# Nanobody design against a Robiginitomaculum antarcticum endonuclease domain

The target is an endonuclease domain-containing protein from Robiginitomaculum antarcticum.

Target sequence: MDRVSFARQLRKSQSDAETIFWQKIRSRRFCRLKFKRQVPIDKYIADFVCEHEKLIIELDGHQHNENIAYDDARTEIMQRYDYRIWRIRNEDIYDDVDQVLYDMKQFLGQK

Starting nanobody, numbered sequentially rather than by an antibody scheme: QVQLVESGGGLVQPGRSLRLSCAASGYDLSGFERAWYRQAPGKQRELVASIKRDGTTNYADSVKGRFTISRDNGKNTVYLQMNSLKPEDTAVYYCNVYPPDYWGQGTQVTVSS

Predicted starting complex, target first:
């Protein structure tokens, strides 16, 4: 697979995962929490935010650390504003989004 | 918040062994995937080993047969047994929990004569 075709496939996979995940959490469907999409925080745009829980959810197609330096800087800024960050692999959304939601519920319950 | 503390790193001669530990506090991680990553100078961080909640393990090809990941859920701890160490294993080793994808501060492993 050439580099251009691989990049297109990654962008499609990210968009599909975001759509699947959004359908599960929109309209207070998850724990009656209100989530917003594509929320600007300082210089960054977060994929999903629940302000009540100060929770940022980022969907990530990478299993490897190719963009760690950028991700670390983004994470530092988001932590400066007192947000918790939950990163979710796209493949886990495709494999079992209900397990992802269950894990999220357990995480929120341990605060 | 979850805290992950690595220990067990150090300077060792080639062919020797080290055992890394990563103790977690803040909440029980027995239901989550645990992993070890490493980052050598000038290189990207790479997965070394992972262990899923059901006990399934995965290893980088470069460490298969030499490294073993294990966990002790009673101690909220994950281990990396590193045998037959080589100079190319020199790196900072980080433990990880997924989800939510949190990292420890890292422990240096240096393999040199």
């Amino acid at each position: 697979m050439d580099r251009v075709s691989f990049a297109r496939q990654l962008r499609k996979s990210q968009s599909d995962a975001e759509t699947i995940f959004w359908q599960k959490i929109r309209s207070r469907r998850f724990c009656r929490l209100k989530f917003k999409r594509q929320v600007p925080i300082d210089k960054y745009i977060a994929d999903f935010v629940c302000e009540h829980e100060k929770l940022i959810i980022e969907l990530d197609g990478h299993q490897h650390n190719e963009n760690i330096a950028y991700d670390d800087a983004r994470t530092e800024i988001m932590q400066r504003y007192d947000y918790r960050i939950w990163r979710i692999r796209n493949e886990d959304i495709y494999d079992d989004v209900d397990q992802v939601l269950y894990d999220m519920k357990q995480f929120l319950g341990q605060k | 918040q979850v805290q992950l503390v690595e220990s067990g790193g150090g300077l060792v001669q080639p062919g020797r062994s080290l055992r890394l530990s990563c103790a977690a506090s803040g909440y029980d991680l027995s239901g989550f995937e645990r992993a070890w990553y490493r980052q050598a100078p000038g290189k990207q961080r790479e997965l070394v080993a992972s262990i899923k909640r059901d006990g399934t393990t995965n290893y980088a090809d470069s460490v298969k047969g030499r490294f073993t990941i294990s966990r002790d859920n009673g101690k909220n701890t994950v281990y990396l047994q590193m045998n037959s160490l080589k100079p190319e294993d020199t790196a900072v080793y980080y433990c990880n929990v997924y989800p939510p994808d949190y990292w420890g501060q890292g422990t240096q492993v240096t393999v040199s004569s």

All structures here are predictions, and the effect of each mutation is judged from the computed interface rather than measured.

## Round 1: E33Y+Y102F

E33Y+Y102F is strongly disfavored relative to the starting design, which remains the template, the best design so far. In the template, binder E33 forms a salt bridge with target R89, and binder Y102 rests against target F107. The mutant cannot be placed reliably on the target. Losing the charge pair is a plausible cause, though neither mutation is tested alone.

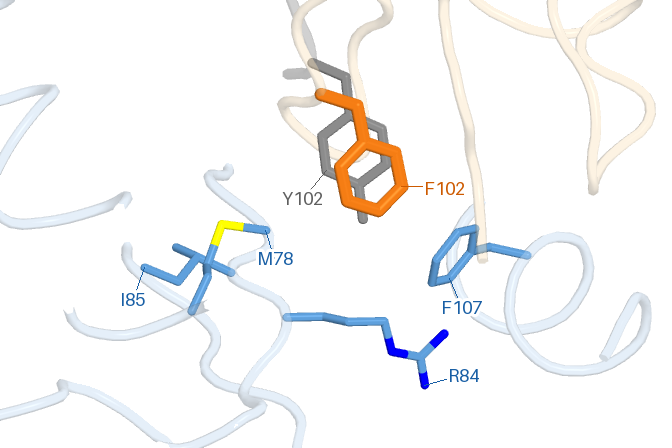
Y102F, with the old side chain in gray, the new one in orange, and target M78, R84, I85 and F107 in blue. Only one of the repeated predictions is pictured each time, with dashes for its possible hydrogen bonds; only those that persist from model to model count as bonds in the text.

## Round 2: Y98R

The calculation strongly disfavors Y98R. Binder Y98, in CDR3, lies against target I88, R89 and D92, and hydrogen bonds to D92 and the R89 backbone. Arginine yields no dependable pose, perhaps because it gives up the ring and brings a positive charge near target R89.

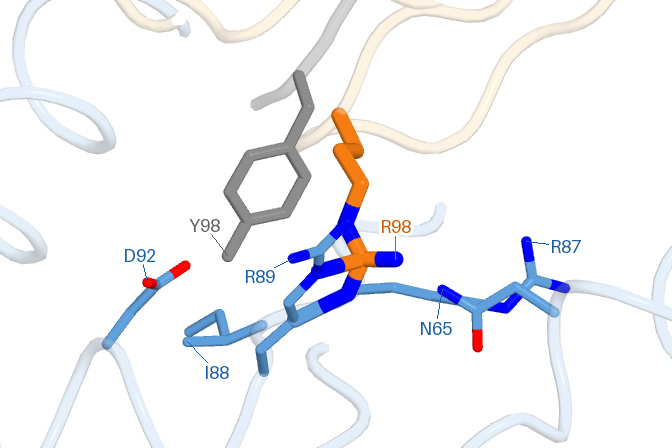
Y98R beside target R87, I88, R89 and D92.

## Round 3: Y27R+P99E

Y27R+P99E is disfavored by a wide margin. Binder Y27 only grazes target Q110, while binder P99 sits against target D103. The mutant's placement is uncertain. A glutamate near D103 could be repelled, and removing proline could loosen CDR3, but Y27R may share the cost.

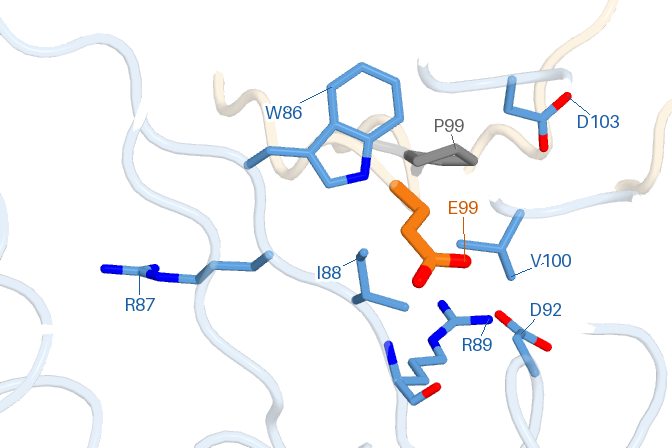
P99E laid onto the template's pose, with target W86, R87, I88 and D103.

## Round 4: Y98R+D101H

Y98R+D101H is heavily disfavored. It replaces both the hydrogen-bonding tyrosine and binder D101, which touches target R87, and no reliable complex emerges. Y98R does the same alone, so all that can be said of D101H is that it offers no rescue.

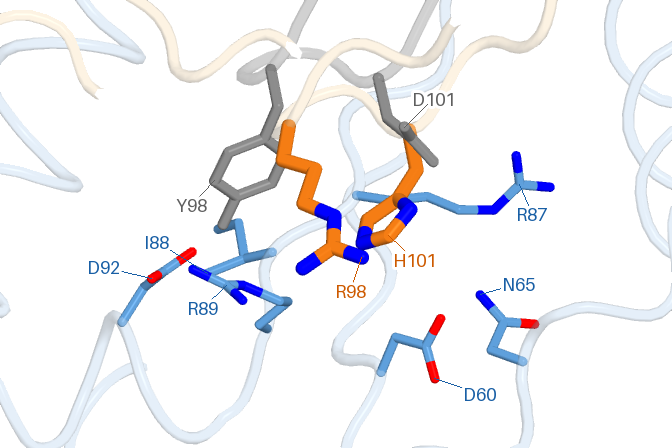
Y98R+D101H near target N65, R87, R89 and D92.

## Round 5: Y98A

Y98A is strongly disfavored by the calculation. A methyl group cannot reproduce tyrosine's contacts with target I88, R89 and D92, and the pose becomes uncertain. Since alanine is uncharged, this suggests that losing the tyrosine is costly even without charge repulsion.

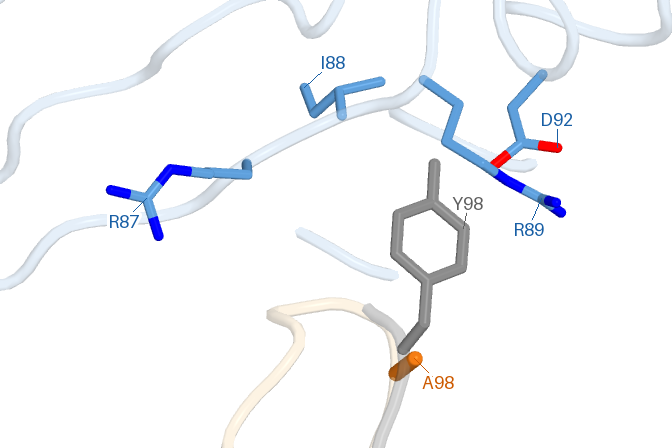
Y98A with target R87, I88, R89 and D92.

## Round 6: R53H

The calculation disfavors R53H. Binder R53, in CDR2, makes a salt bridge with D103 on a target helix, whereas histidine keeps no consistent contact. Shorter and mostly neutral, it probably lacks the reach and charge to pair with the aspartate.

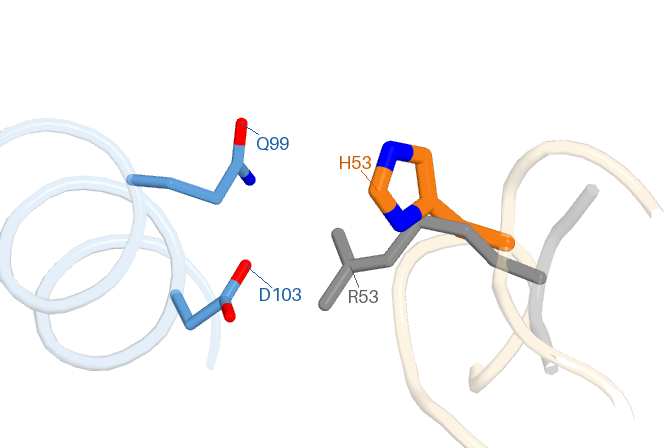
R53H opposite target Q99 and D103.

## Round 7: E33R+Y98G

E33R+Y98G is disfavored. The first mutation reverses the charge facing target R89, and the second removes the side chain that bonds to target D92. Either could account for the outcome, and the mutant's pose is too uncertain to supply new contacts.

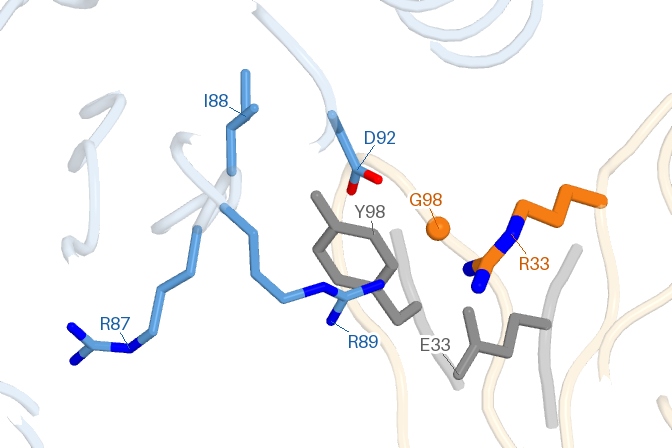
E33R+Y98G around target R87, I88, R89 and D92.

## Round 8: P100D+D101Y

P100D+D101Y is sharply disfavored. In the template, binder P100 nestles against target W86 and F107 and shares a backbone hydrogen bond with target R87, which binder D101 also touches. The mutant has no trustworthy pose. A carboxylate likely suits the aromatic patch poorly, although D101Y may contribute.

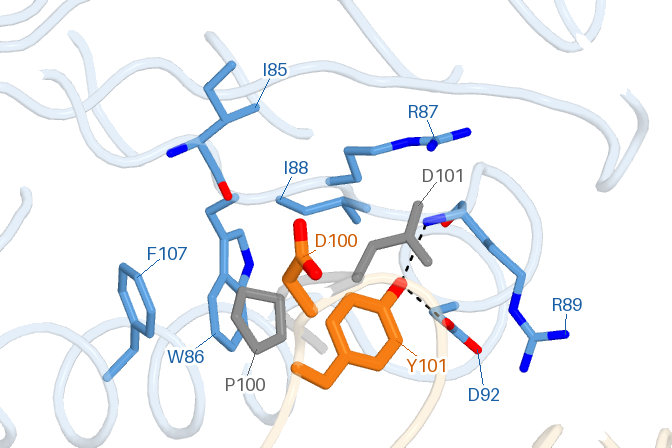
P100D+D101Y beside target I85, W86, R87 and F107.

## Round 9: P100L

P100L is favored by the calculation, and this design becomes the template. Leucine keeps the contacts with target W86 and F107 as the pose shifts. The backbone hydrogen bond to target R87 passes from binder position 100 to P99, which leaves target D103. Binder F32 now meets target W86, and binder D101 meets target I85. The gain may come from a flexible hydrophobic side chain letting CDR3 settle better along the target strand.

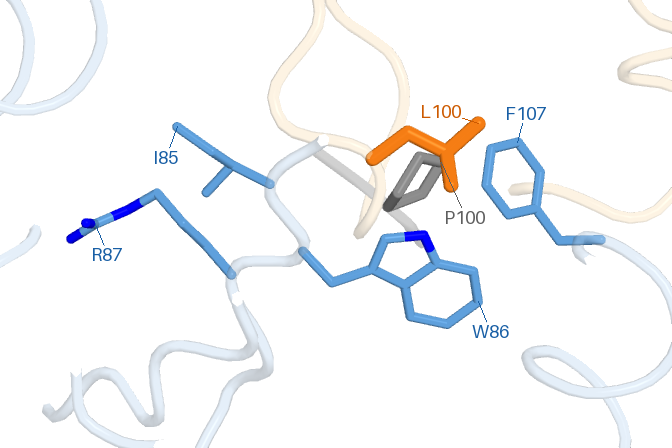
P100L with target I85, W86, R87 and F107.

## Round 10: G55S+D101S

The calculation is indifferent to G55S+D101S, so the template stays. Binder position 55 has no lasting target contact before or after. Binder D101 hydrogen bonds to target T75 and touches I85 and R87, whereas serine concentrates on I85, touching it and bonding to its backbone. The exchange looks roughly even, suggesting that the negative charge is dispensable.

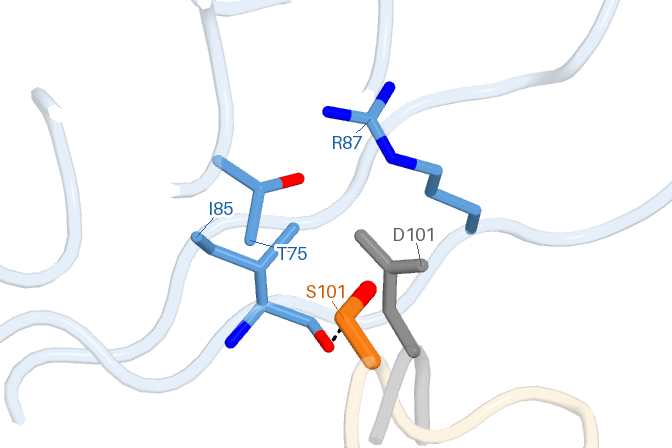
D101S near target T75, I85 and R87.

## Round 11: Y98F+Y102F

Y98F+Y102F is strongly disfavored. Binder F98 lies against target R87 and R89 but makes neither of tyrosine's hydrogen bonds. Binder Y102 only brushes target Q79, R84 and F107, and F102 holds no contact. The pose moves, and a new salt bridge from binder D101 to target R74 evidently does not compensate.

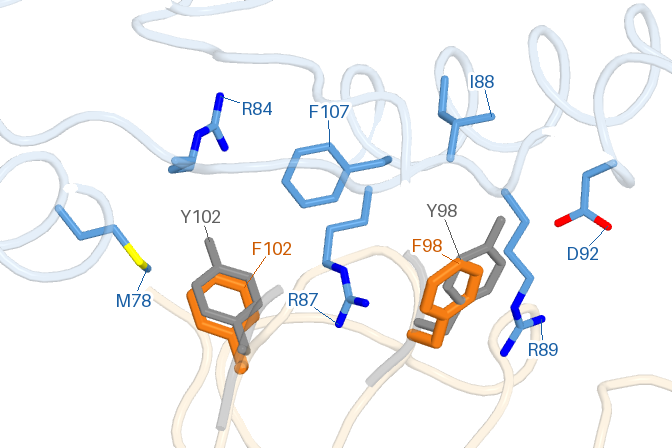
Y98F+Y102F among target R84, R87, R89, D92 and F107.

## Round 12: Y98F

On its own, Y98F is disfavored. The ring still packs, here against target R87, I88 and R89, but the hydrogen bonds to D92 and the R89 backbone disappear, pointing to a role for the hydroxyl. The larger loss in round 11 implies that Y102F adds a cost there, which the light contacts of binder Y102 do not explain.

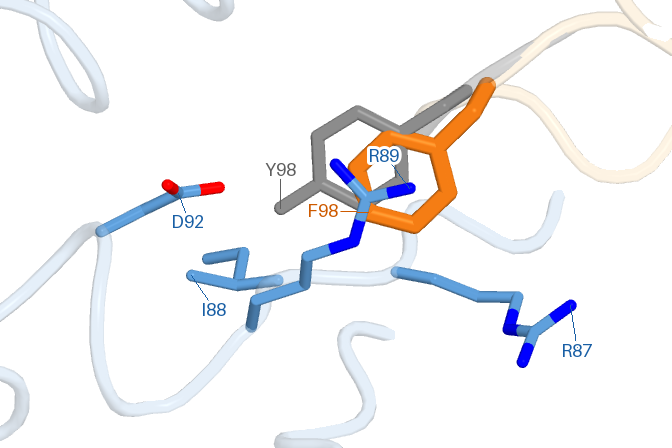
Y98F against target R87, I88, R89 and D92.

## Round 13: L100H

The calculation disfavors L100H. Histidine keeps leucine's contact with target F107 but not with W86, and binder F32 loses W86 too. A polar ring seems a poorer match for this aromatic surface than an aliphatic side chain.

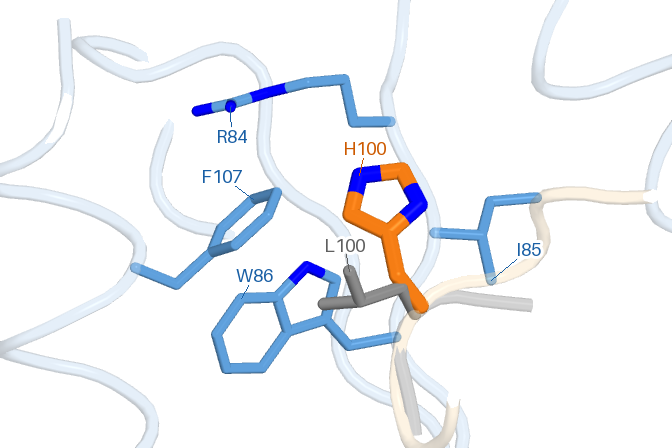
L100H beside target R84, I85, W86 and F107.

## Round 14: Y27F+R53V

Y27F+R53V is disfavored. Binder F27 contacts target F107 and Q110 as Y27 does in the template, but V53 loses the salt bridge to target D103, and the pose shifts. Given round 6, the missing arginine is the likelier cause.

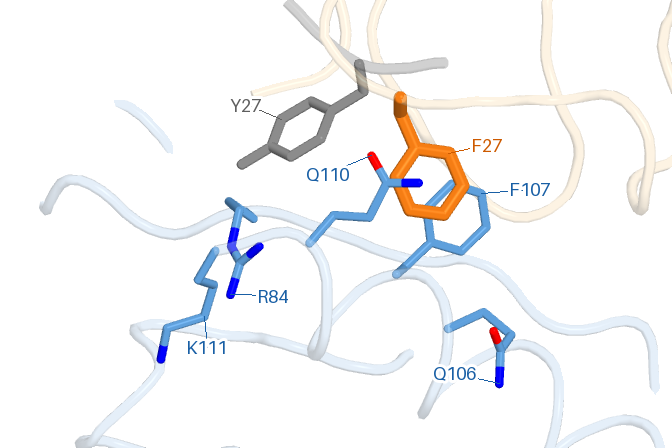
Y27F with target R84, Q106, F107 and Q110.

## Round 15: Y27F+Y98E

Y27F+Y98E is heavily disfavored by the calculation. No dependable pose remains to compare with the template's. Glutamate at binder position 98 would remove the ring and set a negative charge beside target D92, so it is the more probable source of the loss.

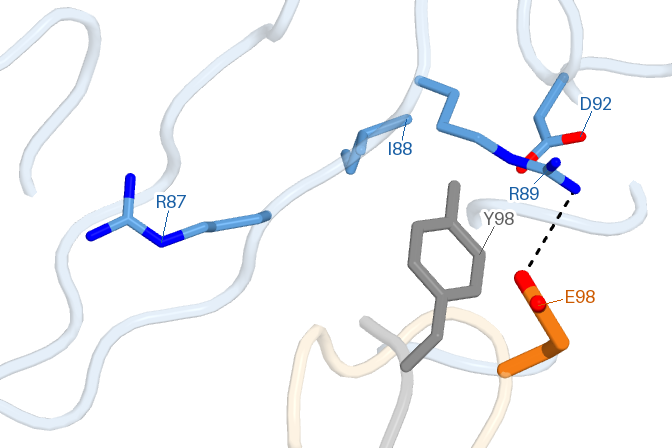
Y98E near target R87, I88, R89 and D92.

## Round 16: L29W+D101L

The calculation favors L29W+D101L, and both mutations enter the template. Binder L29 has no stable contact, whereas W29 reaches target F107. Binder L101 gives up aspartate's hydrogen bond to target T75 but packs against T75 and I85, while its backbone bonds to target Q79 and the I85 backbone. Binder F32 and Q44 also gain contacts with target D103 and I68, respectively. Both mutations plausibly bury more nonpolar surface, and their contributions cannot be separated.

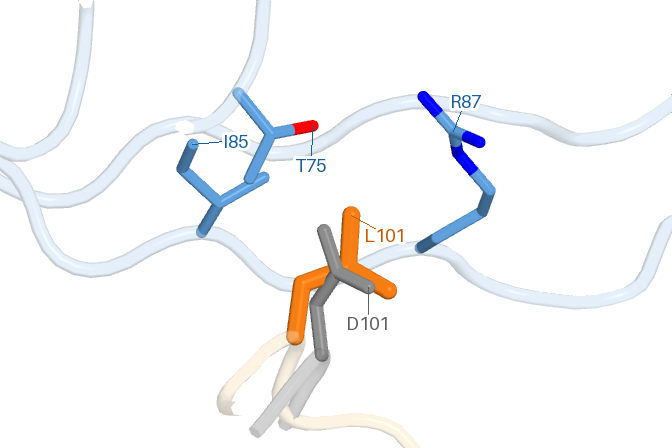
D101L alongside target T75, I85 and R87.

## Round 17: Y98E+Y102W

Y98E+Y102W is disfavored by a large margin. In the template, binder Y102 merely skims target Q79, while binder Y98 retains its packing and its bonds to target R89 and D92. The mutant cannot be placed with confidence, most likely because of Y98E.

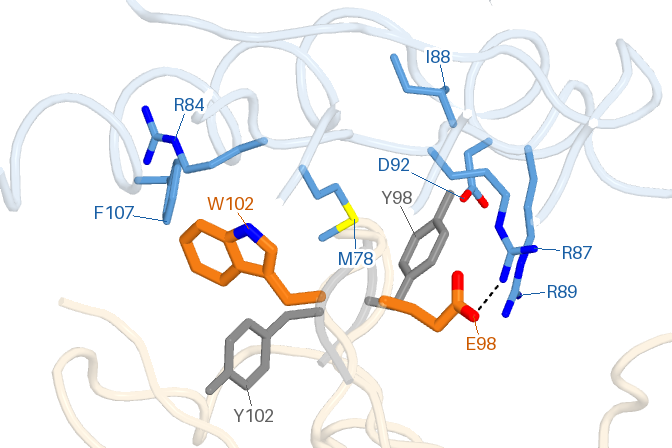
Y98E+Y102W with target R84, R87, R89, D92 and F107.

## Round 18: P99W

P99W is strongly disfavored. Binder P99 fits against target W86 and I88 and makes the backbone hydrogen bond with R87. Tryptophan leaves the pose unresolved, possibly because it is too bulky for this site or because the loop needs proline's rigidity.

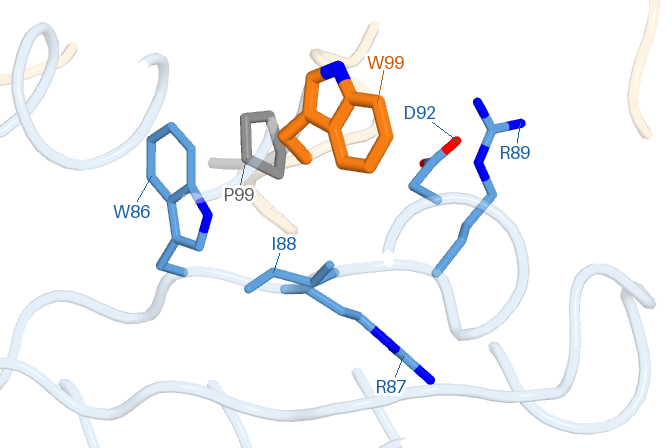
P99W beside target W86, R87 and I88.

## Round 19: F32Y+N58E

F32Y+N58E is favored, and both mutations are carried forward. Binder F32 touches target W86 and D103, whereas Y32 leaves W86, stays against D103 and hydrogen bonds to its backbone. Nearby, binder Y27 gains contact with target Q106 and trades a hydrogen bond to target R84 for one to the F107 backbone, and binder D28 loses its backbone bond to target Q110. Binder position 58 has no persistent contact either way, so F32Y is the more visible explanation, but it is not isolated.

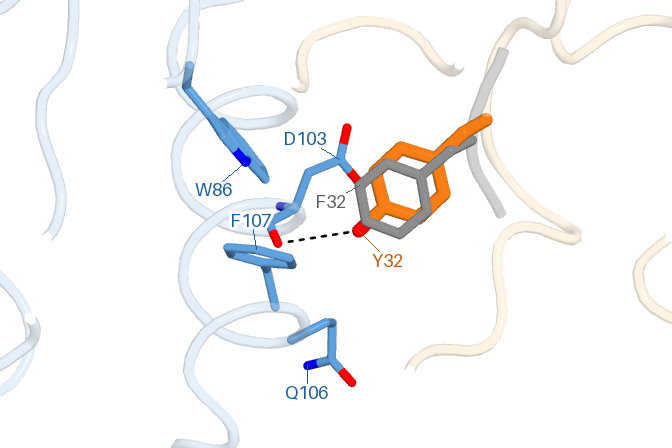
F32Y near target W86, D103, Q106 and F107.

## The best design

The best design overall carries L29W+F32Y+N58E+P100L+D101L. The calculation strongly favors it over the start and predicts its interface with confidence.

Final sequence: QVQLVESGGGLVQPGRSLRLSCAASGYDWSGYERAWYRQAPGKQRELVASIKRDGTTEYADSVKGRFTISRDNGKNTVYLQMNSLKPEDTAVYYCNVYPLLYWGQGTQVTVSS

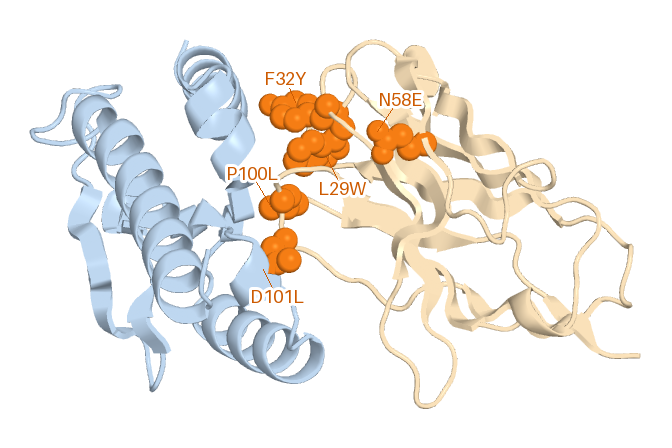
The final complex, with the target in pale blue, the binder in pale orange, and side chains that differ from the start as orange spheres.

## What this target wants from a binder

The predictions favor a CDR3 that runs along the target strand from I85 to R89, with backbone hydrogen bonds from binder positions 99 and 101. Binder position 98 wants tyrosine, apparently for both ring and hydroxyl, as every design that replaces it is disfavored. Proline suits position 99, and leucine at 100 does better against target W86 than proline or histidine. Position 101 needs no charge and accepts leucine against target T75 and I85.

Around this core, the favored design sets its CDR1 aromatics Y27, W29 and Y32 against the target helix bearing D103 and F107, though W29, Y32 and L101 are each tested only in pairs. It also keeps salt bridges from binder E33 to target R89, binder R53 to target D103 and binder R45 to target D72, of which only R53 is probed alone.

The predictions argue against replacing binder Y98 or R53, putting tryptophan at 99, or placing a polar side chain at 100. On the weaker evidence of paired mutations, they also discourage an acid at 99 and the loss of the E33 charge or the Y102 hydroxyl.